Interviewer: The target is a glycosyltransferase 2-like domain-containing protein from Bacteroidales, and the sequence may be one domain of it. The binder is a 69-residue minibinder.
Target sequence: MTCAPILLFVYNRPAHTSQVVQSLQLNQLASESPLFVYSDAARTDEDVQAVEETRQLIREITGFASVTLIERDENWGLARNIIDGVTTQVNHFGQVIVLEDDLVVAPYFLQFMNDALETYRDEPSVGHIQGCDFTQDPSLPDTFLIKWTGSWGWATWDRAWNFSIPMGKRY
Starting binder: QAFRARPAAVLEVSASDGGDTVYLRAVIHENEDGDRFVSIFLSRTRTNDPELLRRALRALPERIRELFS

Co-folded model of the target and the binder:
Amino acid sequence: MTCAPILLFVYNRPAHTSQVVQSLQLNQLASESPLFVYSDAARTDEDVQAVEETRQLIREITGFASVTLIERDENWGLARNIIDGVTTQVNHFGQVIVLEDDLVVAPYFLQFMNDALETYRDEPSVGHIQGCDFTQDPSLPDTFLIKWTGSWGWATWDRAWNFSIPMGKRY
Amino acid sequence: QAFRARPAAVLEVSASDGGDTVYLRAVIHENEDGDRFVSIFLSRTRTNDPELLRRALRALPERIRELFS
Repeated sequence: MTCAPILLFVYNRPAHTSQVVQSLQLNQLASESPLFVYSDAARTDEDVQAVEETRQLIREITGFASVTLIERDENWGLARNIIDGVTTQVNHFGQVIVLEDDLVVAPYFLQFMNDALETYRDEPSVGHIQGCDFTQDPSLPDTFLIKWTGSWGWATWDRAWNFSIPMGKRY
Repeated sequence: QAFRARPAAVLEVSASDGGDTVYLRAVIHENEDGDRFVSIFLSRTRTNDPELLRRALRALPERIRELFS
């Protein structure tokens, strides 16, 4: 019943970002899902225009239960953004769905992620749900295999994220 | 060294209805310290039927528990 927040990490690819947002908007659960968009700042002067174009697009996003923009004032890099964004939201909501700006999703993506988050909520050995990069377009080949990594979109819970964060040396 | 997980086992299930098929994999990873965890993949599908997807998801919990028992 409760839809997990969607965390979308974007940078300097306005056309890709637009395509990912449109694919999410086609999902039936989009209107019930909070959306958090993490927009990194330009790393170099060469990226400034593309970052600003991306930011103009995300400021106009509609079709979600809420849209929250986190526009960084300086370049953080992807890893820092993901760690900060996921830690913040997973500890607030208990679960998250995570996407990057090049992961066009199928219309069943949000339903699958939310169903999986619920199905495995009480399975402590299950740490992550990982999505498929296929769409429902019949013209696409169905022989593509999904890689083992979570680079194609993923979901997790606070119980798993807090355990998997490195507990390294205390500095 | 950063936490590294290597696959130790793969379970695959499928669910079919009316020509639609969903494939799921449960990949068991083990880190350097021997801690194990599972990632659930939707590896392939040509359906947007939520009930078929749920049926596939529900086929895995008991099998995962058997591997971890």
What does the site look like?

Designer: It has two halves. One is a target strand, H128 to Q130, which the binder's strand 3 runs beside, pairing backbone to backbone. The other is a target helix carrying F112, D115, A116, T119 and Y120, with Y108 just before it; the binder's helix 1 lies over this part. The surface is largely greasy and aromatic, with acids around it: the starting binder's R54, R65 and R44 form salt bridges with the target's D115, E123 and D142. All of this, including every ranking of predicted binding below, is calculated from modeled structures, and no experiment has tested it.

Interviewer: Trial 1 makes F41Y/R46Q/L53E/L57Y. What happens?

Designer: It ranks far lower than the start, so the start remains the best design so far. In the start, L57 on helix 1 covers F112, D115, A116, T119 and Y120, and L53 lies against Y108. F41, on strand 3, rests on Q130, while R46 only grazes P138. With the edits, the model can't place the binder reliably, so no new contacts can be read. A likely contributor is L53E, which puts a charge beside an aromatic ring, but the four edits aren't separated.

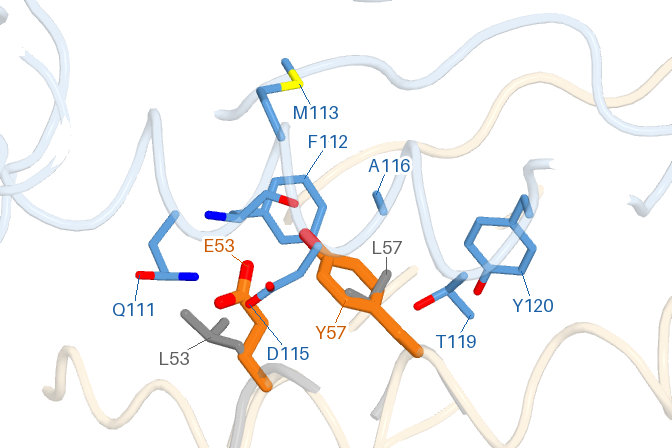
L57Y and L53E near the target's F112, D115 and Y120, laid onto the earlier pose, with old side chains gray, new ones orange and target residues blue. In every panel, a dashed line is a polar contact in that particular model; the text counts only contacts that most of the models share.

Interviewer: Trial 2 is R25A/L42D/T47Q/F68R, again on the start. How does it do?

Designer: It ranks far lower and is dropped. L42, in strand 3, sits against Y108 and F112 while its backbone pairs with Q130. F68, near the end of helix 1, touches S125; R25 and T47 make only marginal contact. The binder again loses a dependable placement. L42D probably hurts, since a negative charge is a poor partner for two aromatic rings.

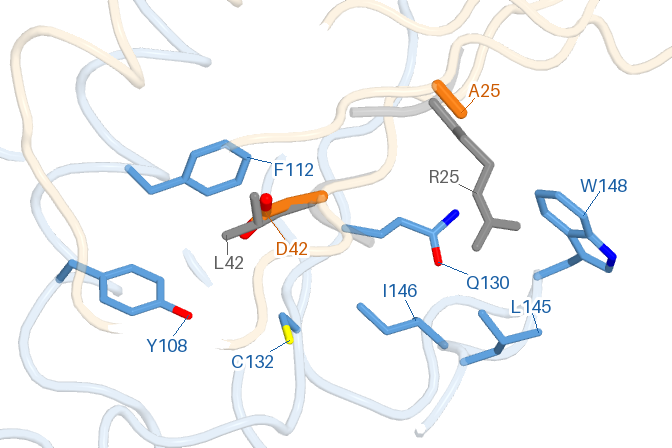
L42D and R25A near the target's Y108, F112 and Q130, laid onto the earlier pose.

Interviewer: Trial 3 changes three neighbors in strand 3: S39M/I40Y/F41R. What is the result?

Designer: Far lower again, and nothing is kept. Before the edits, S39 hydrogen-bonds to Q130, F41 rests on Q130, and I40 nestles among Y120, V126 and I129 with its backbone paired to H128 and Q130. Afterward the placement is unreliable. Perhaps tyrosine is too bulky for the spot isoleucine fills, though the trial can't single it out.

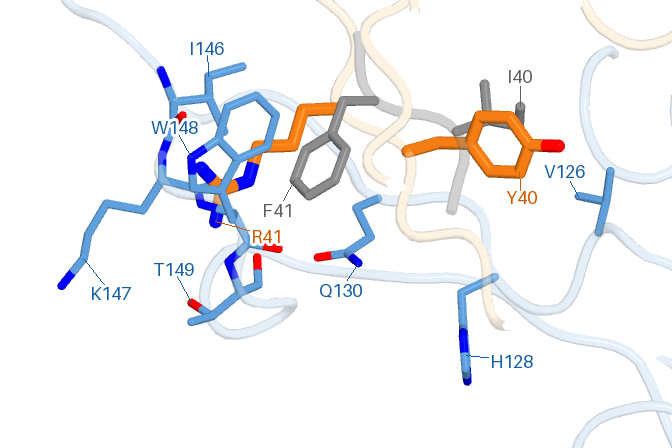
I40Y and F41R near the target's V126, H128 and Q130, laid onto the earlier pose.

Interviewer: In trial 4, the edits are F41V/S43I/R44W. Where does that land?

Designer: It ranks about level with the start, so the edits aren't carried forward. V41 still rests on Q130, and I43 finds no lasting partner. W44 gives up the salt bridge with D142 and leans on P138 instead. The pose shifts, and S39 loses its hydrogen bond to Q130. Gains and losses may simply cancel; the contacts don't settle it.

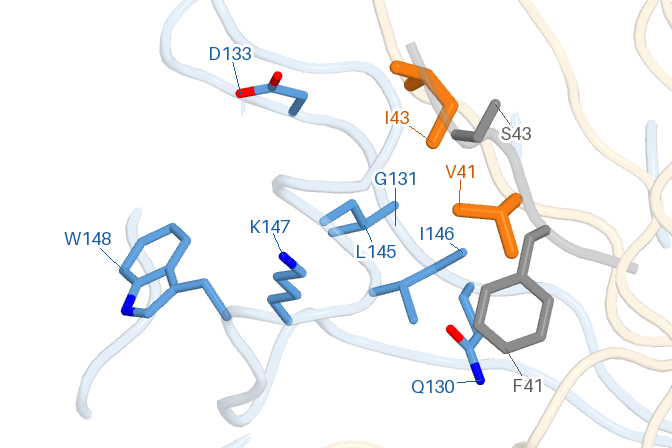
F41V and S43I near the target's Q130, D133 and I146.

Interviewer: Trial 5 tries A2P/F41Q/L57N. Does the ranking move?

Designer: It ranks higher, and all three edits carry forward as the best design so far. N57 stays against F112, A116, T119 and Y120, loses D115, and adds a side-chain hydrogen bond to Y120 beside the one its backbone already makes. Q41 touches C132 as well as Q130. In the shifted pose, R25 reaches F134 and S39 bonds to H128, while P2 touches nothing steadily. Asparagine can hydrogen-bond where leucine can't, which may help, but the credit is shared.

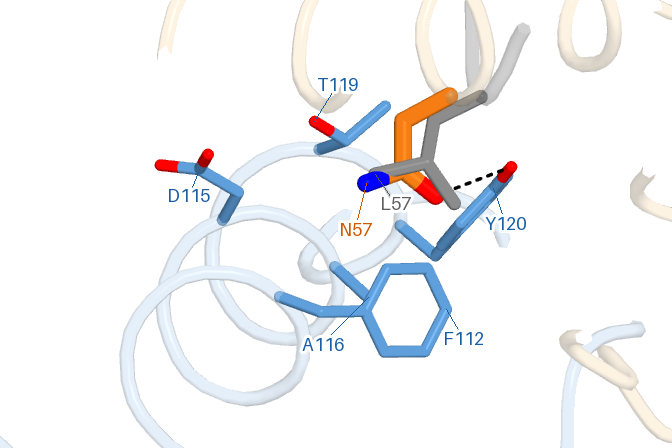
L57N near the target's F112, A116, T119 and Y120.

Interviewer: Trial 6 builds on that with E12F/Y23D/N48Q/N57S. What do the predictions say?

Designer: Far lower, so trial 5's design stands. There, Y23 on strand 2 lies against F134 and T135, the side chain of N48 bonds to the backbone of Y108, and N57 holds Y120; E12 merely grazes F134. After the edits, no placement is trustworthy. Y23D may be costly because it swaps an aromatic ring for a charge beside F134, yet N57S or N48Q could matter as much.

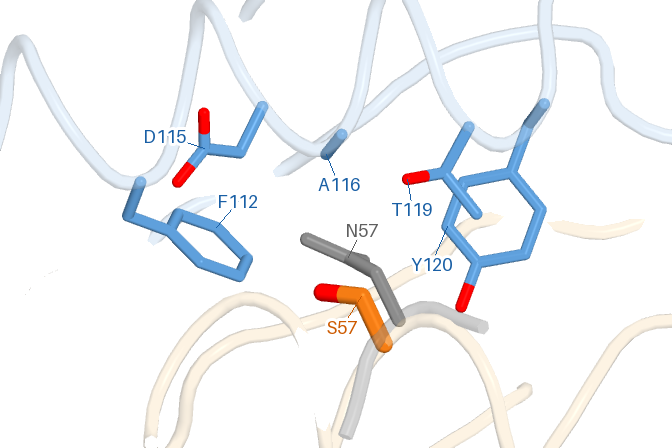
N57S near the target's F112, D115, T119 and Y120.

Interviewer: Trial 7 has Q41V/R44V/T45A/L53H. How does it compare?

Designer: It ranks far lower and is set aside. R44 had salt bridges with D133 and D142, plus a side-chain bond to the backbone of P141; V44 has no steady contact. A45 loses most of its hold on Y108, including a backbone hydrogen bond. V41 touches Q130 and D133, and H53 moves from Y108 to Q111, F112 and D115. Losing the arginine's charge near two acids is a plausible part of the cost.

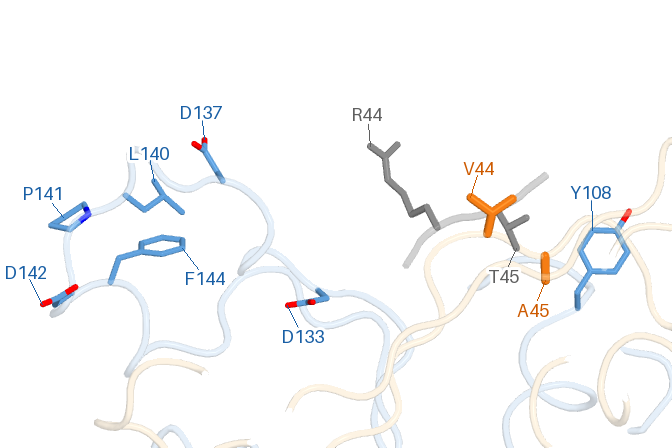
R44V and T45A near the target's Y108, D133, P141 and D142.

Interviewer: And trial 8, with F37N/R58A/L60F?

Designer: This one also ranks far lower, leaving the best design so far unchanged. F37 on strand 3 covers H128, L60 on helix 1 covers Y120, and R58 only brushes T119. None of the new contacts can be read, because the modeled placement is unreliable. F37N may give up greasy, aromatic surface that a small polar side chain can't replace, but L60F came with it.

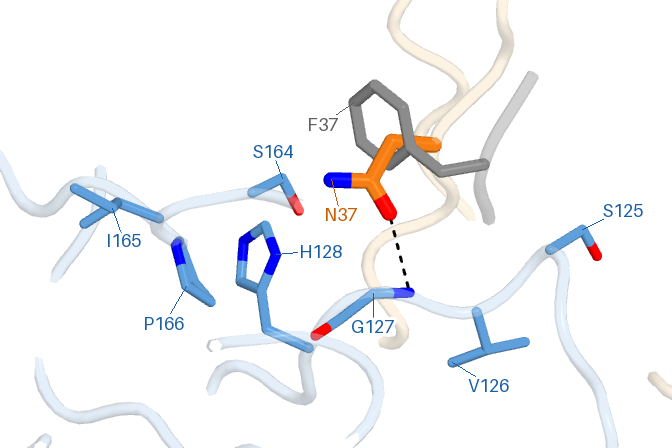
F37N near the target's S125, G127 and H128.

Interviewer: Trial 9 puts in T45L/R46N/N48G/L53I. What comes of it?

Designer: It ranks higher and becomes the best design so far, with all four edits kept. L45 still lies on Y108, without the old backbone bond there. I53 swaps Y108 for Q111, F112 and D115. N46 gives up R46's bonds to S139, and G48 trades a side-chain bond for a backbone bond to Q111. Q41 gains a hydrogen bond to Q130, while L42 loses Y108 and its pairing with C132. Greasier leucine plausibly suits Y108 better than threonine, though the gain belongs to the group.

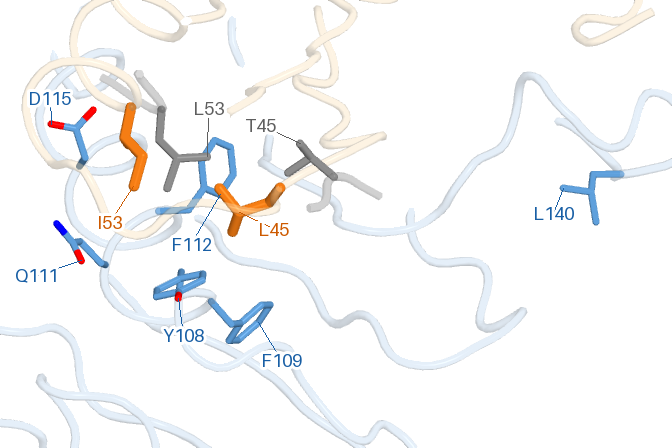
L53I and T45L near the target's Y108, Q111, F112 and D115.

Interviewer: Next, trial 10: F3M/L45Y/L60F. Where does it rank?

Designer: Far lower, so trial 9's design remains the reference. Y45 touches Y108 and adds F134, F60 keeps Y120, and M3, like F3, touches nothing steadily. P50 gains Q111 and N57 gains D115, but S39 loses its bond to H128 and G48 its backbone bond to Q111. Those losses look too small to explain so large a drop.

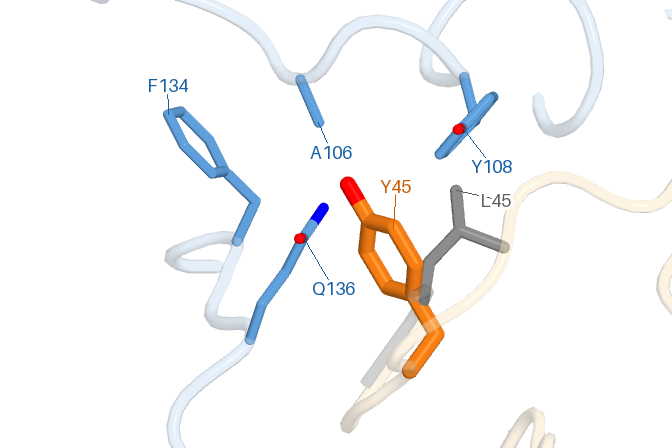
L45Y near the target's A106, Y108 and F134, with the old binder laid onto the new pose.

Interviewer: Trial 11 edits Q1L/R54N/L60Q/I64Y. What is the outcome?

Designer: It ranks far lower, and none of it is kept. On paper, contacts are added: N54 bonds to D115 and T119, where R54 only brushed D115, and Y64 bonds to E123 and covers V126. L1 just grazes Y171. Q60 keeps Y120, but I40 loses V126 and G48 loses Q111. One possible cost is L60Q, which sets a polar group where leucine met an aromatic ring.

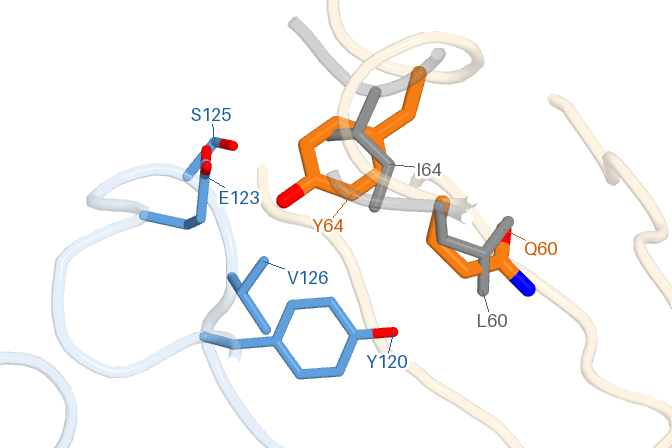
I64Y and L60Q near the target's Y120, E123 and V126.

Interviewer: Trial 12 is F3W/G48D/I53T. Better or worse?

Designer: Worse: it ranks far lower and is dropped. W3 finds F163 and M167, where F3 had no steady partner. D48 gives up the backbone bond to Q111 and sits by Y108. T53 holds only F112, where I53 also covered Q111 and D115. Nearby, Q41 loses its bond to Q130, though R54 and P50 gain contacts. Threonine is smaller and more polar than isoleucine, which may weaken this patch.

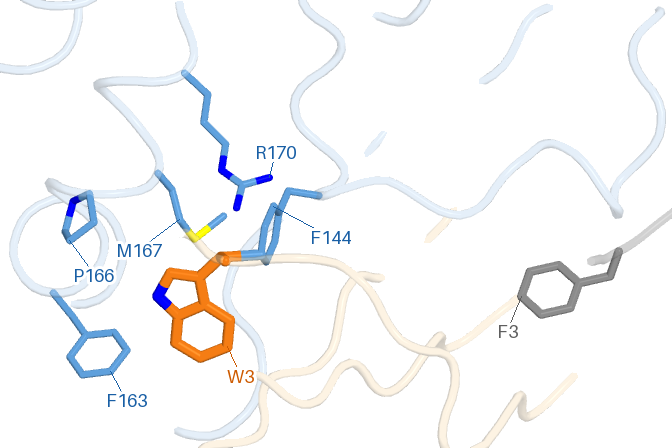
F3W near the target's F163, P166 and M167, with the old binder laid onto the new pose.

Interviewer: Trial 13 combines F3E/R4N/S39T/F68L. How does it fare?

Designer: It ranks about the same, so trial 9's design is retained. T39 gives up the serine's hydrogen bonds to H128 and Q130 but lies against both. L68 touches S125 more lightly than F68 did, and positions 3 and 4 have no steady contact before or after. Q41 loses its bond to Q130, while L42 regains backbone pairing with C132. Threonine's extra bulk may offset the lost bonds.

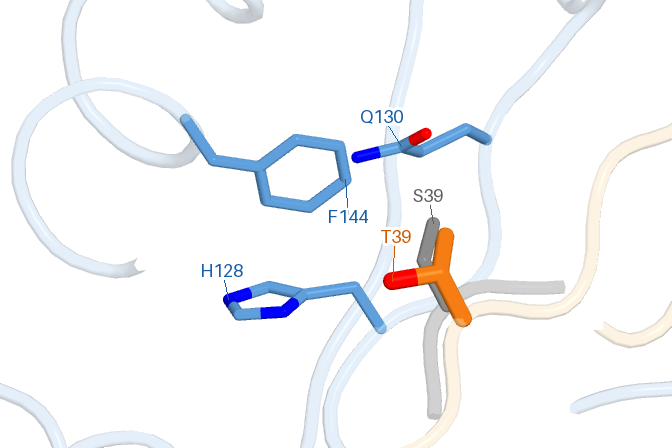
S39T near the target's H128 and Q130.

Interviewer: Trial 14 tests S39T/P61L/F68L. What changes?

Designer: It ranks higher, so all three edits carry forward as the best design so far. L61 on helix 1 covers T119 as well as the Y120 and E123 that P61 touched. T39 again lies on H128 and Q130, L68 only skims E123 and S125, and L60 loses Y120. S39T and F68L were also in trial 13, which was level, so P61L is the likeliest source of the gain. Its larger greasy side chain would fit that reading.

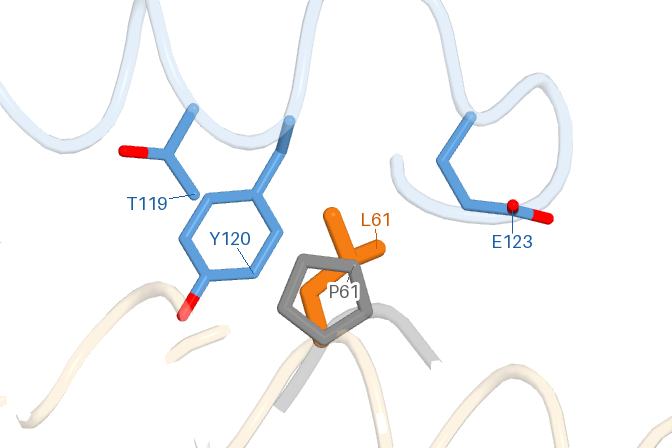
P61L near the target's T119, Y120 and E123.

Interviewer: Trial 15 brings R4M/L42N/N57K. What do you see?

Designer: It ranks far lower, and trial 14's design holds. L42 had covered F112 with its backbone paired to Q130, and N57 had bonded to D115 and Y120; R4 touched nothing. The edited binder has no reliable placement. As with L42D, L42N replaces a greasy side chain with a polar one beside F112, which may be part of the trouble, but N57K is tangled up with it.

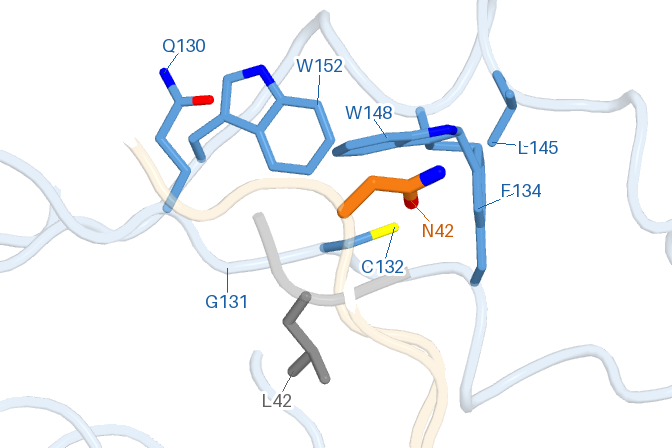
L42N near the target's Q130, C132 and F134, laid onto the earlier pose.

Interviewer: For trial 16, the edits are R44S/L45F/T47S. What is the verdict?

Designer: It ranks lower and isn't adopted. F45 keeps Y108 and adds A106. S44 grazes C132 where R44 had grazed L140, position 47 still only skims Y108, and P50 gains Q111. Nothing important appears to be lost, so the contacts don't explain the drop.

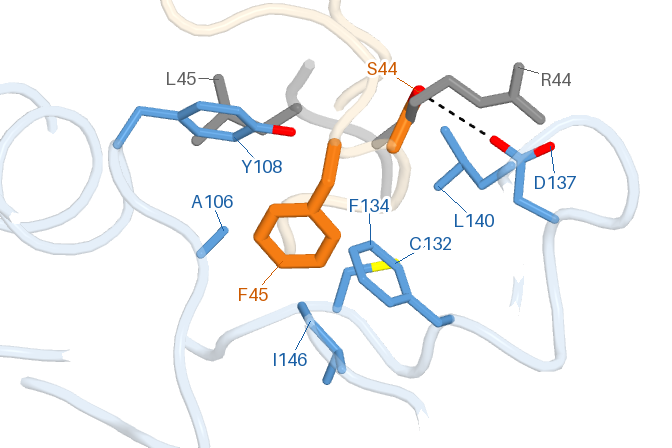
L45F and R44S near the target's A106, Y108 and L140.

Interviewer: Trial 17 goes with Q1K/I40M/S43F. Does it help?

Designer: No, it ranks lower. M40 keeps Y120, I129 and the backbone pairing with H128 and Q130, but trades V126 for F112. F43 settles on F134, which S43 only grazed, and K1 loses a faint touch on S164. Methionine is more flexible than isoleucine and may fill the spot less firmly, though S43F could also be responsible.

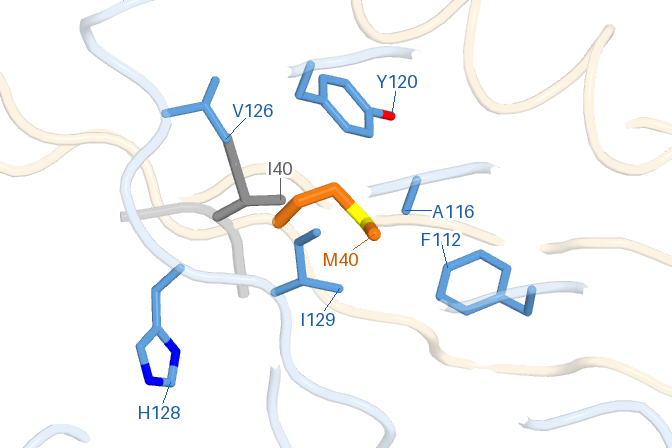
I40M near the target's F112, Y120, V126 and I129.

Interviewer: Trial 18 has R25I/S43N/L61T. Its ranking?

Designer: Far lower, so nothing changes hands. T61 keeps E123 but loses T119 and Y120. I25 has no steady contact, as before, N43 just skims F144, and Q41 comes away from Q130. R65 gains contact with E123. The shorter, more polar threonine probably leaves Y120 less well covered.

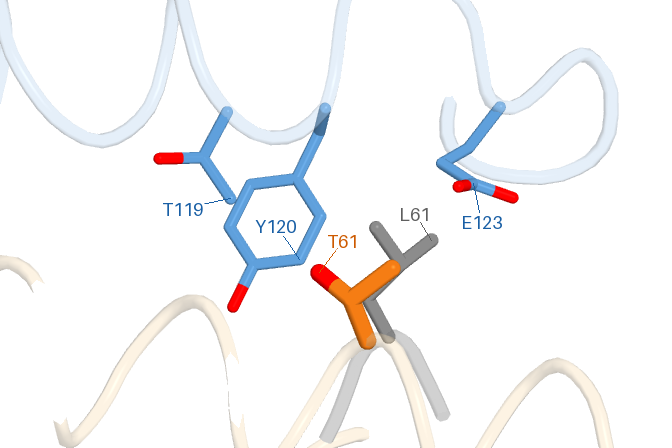
L61T near the target's T119, Y120 and E123.

Interviewer: Trial 19 uses Q1S/F3D/L45I. What happens there?

Designer: It ranks about the same, so the edits aren't taken up. I45 stays on Y108, much as L45 did; the two side chains are equally greasy and the same size, which may be why. S1 loses a faint touch on S164, and D3 touches nothing steadily, like F3.

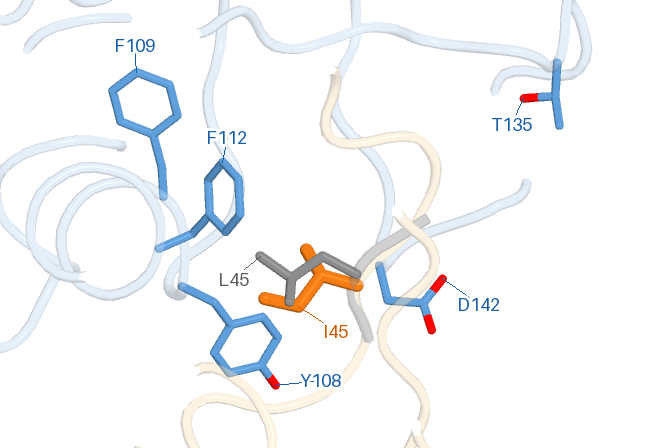
L45I near the target's Y108, F109 and F112.

Interviewer: Which design comes out on top?

Designer: The one from trial 14, which ranks far higher than the start in predicted binding. It carries A2P/F41Q/L57N, T45L/R46N/N48G/L53I and S39T/P61L/F68L.
Best design: QPFRARPAAVLEVSASDGGDTVYLRAVIHENEDGDRFVTIQLSRLNTGDPELIRRANRALLERIRELLS

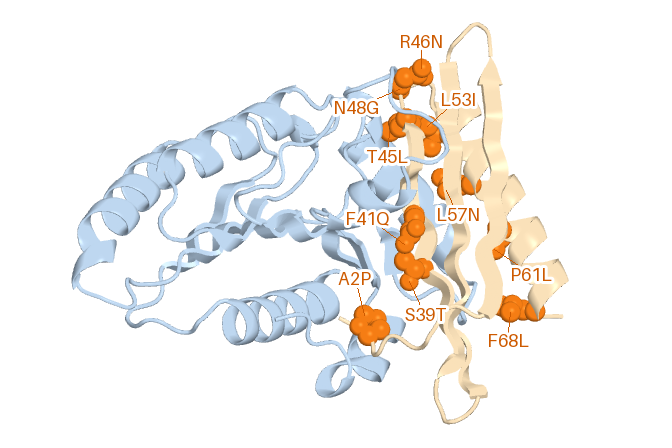
The whole complex, target pale blue and binder pale orange, with side chains that differ from the start shown as orange spheres.

Interviewer: What, then, does this target want from a binder?

Designer: The predictions favor a strand that pairs with S125 through Q130, using the backbones of V38, I40 and L42, plus a helix that covers F112 to E123.

On the strand, they favor keeping greasy side chains at 37, 40 and 42: every trial that changed one ranked lower, though always with other edits present. Position 45 wants leucine or isoleucine against Y108; groups with alanine, tyrosine or phenylalanine there did worse. Position 41 is more forgiving, and glutamine serves well beside Q130.

On the helix, isoleucine at 53 suits the patch around F112, asparagine at 57 bonds to D115 and Y120, and leucine at 61 covers T119 and Y120. Arginines at 54 and 65 answer the acids D115 and E123. Leucine at 60 is best left alone, since every trial that replaced it fell far, for reasons the contacts don't show.

What to avoid is charged or polar side chains facing F112 and Y108, with N57 the exception because it has bonding partners. Nor should new contacts be trusted alone: trials 11 and 12 gained several and still ranked far lower.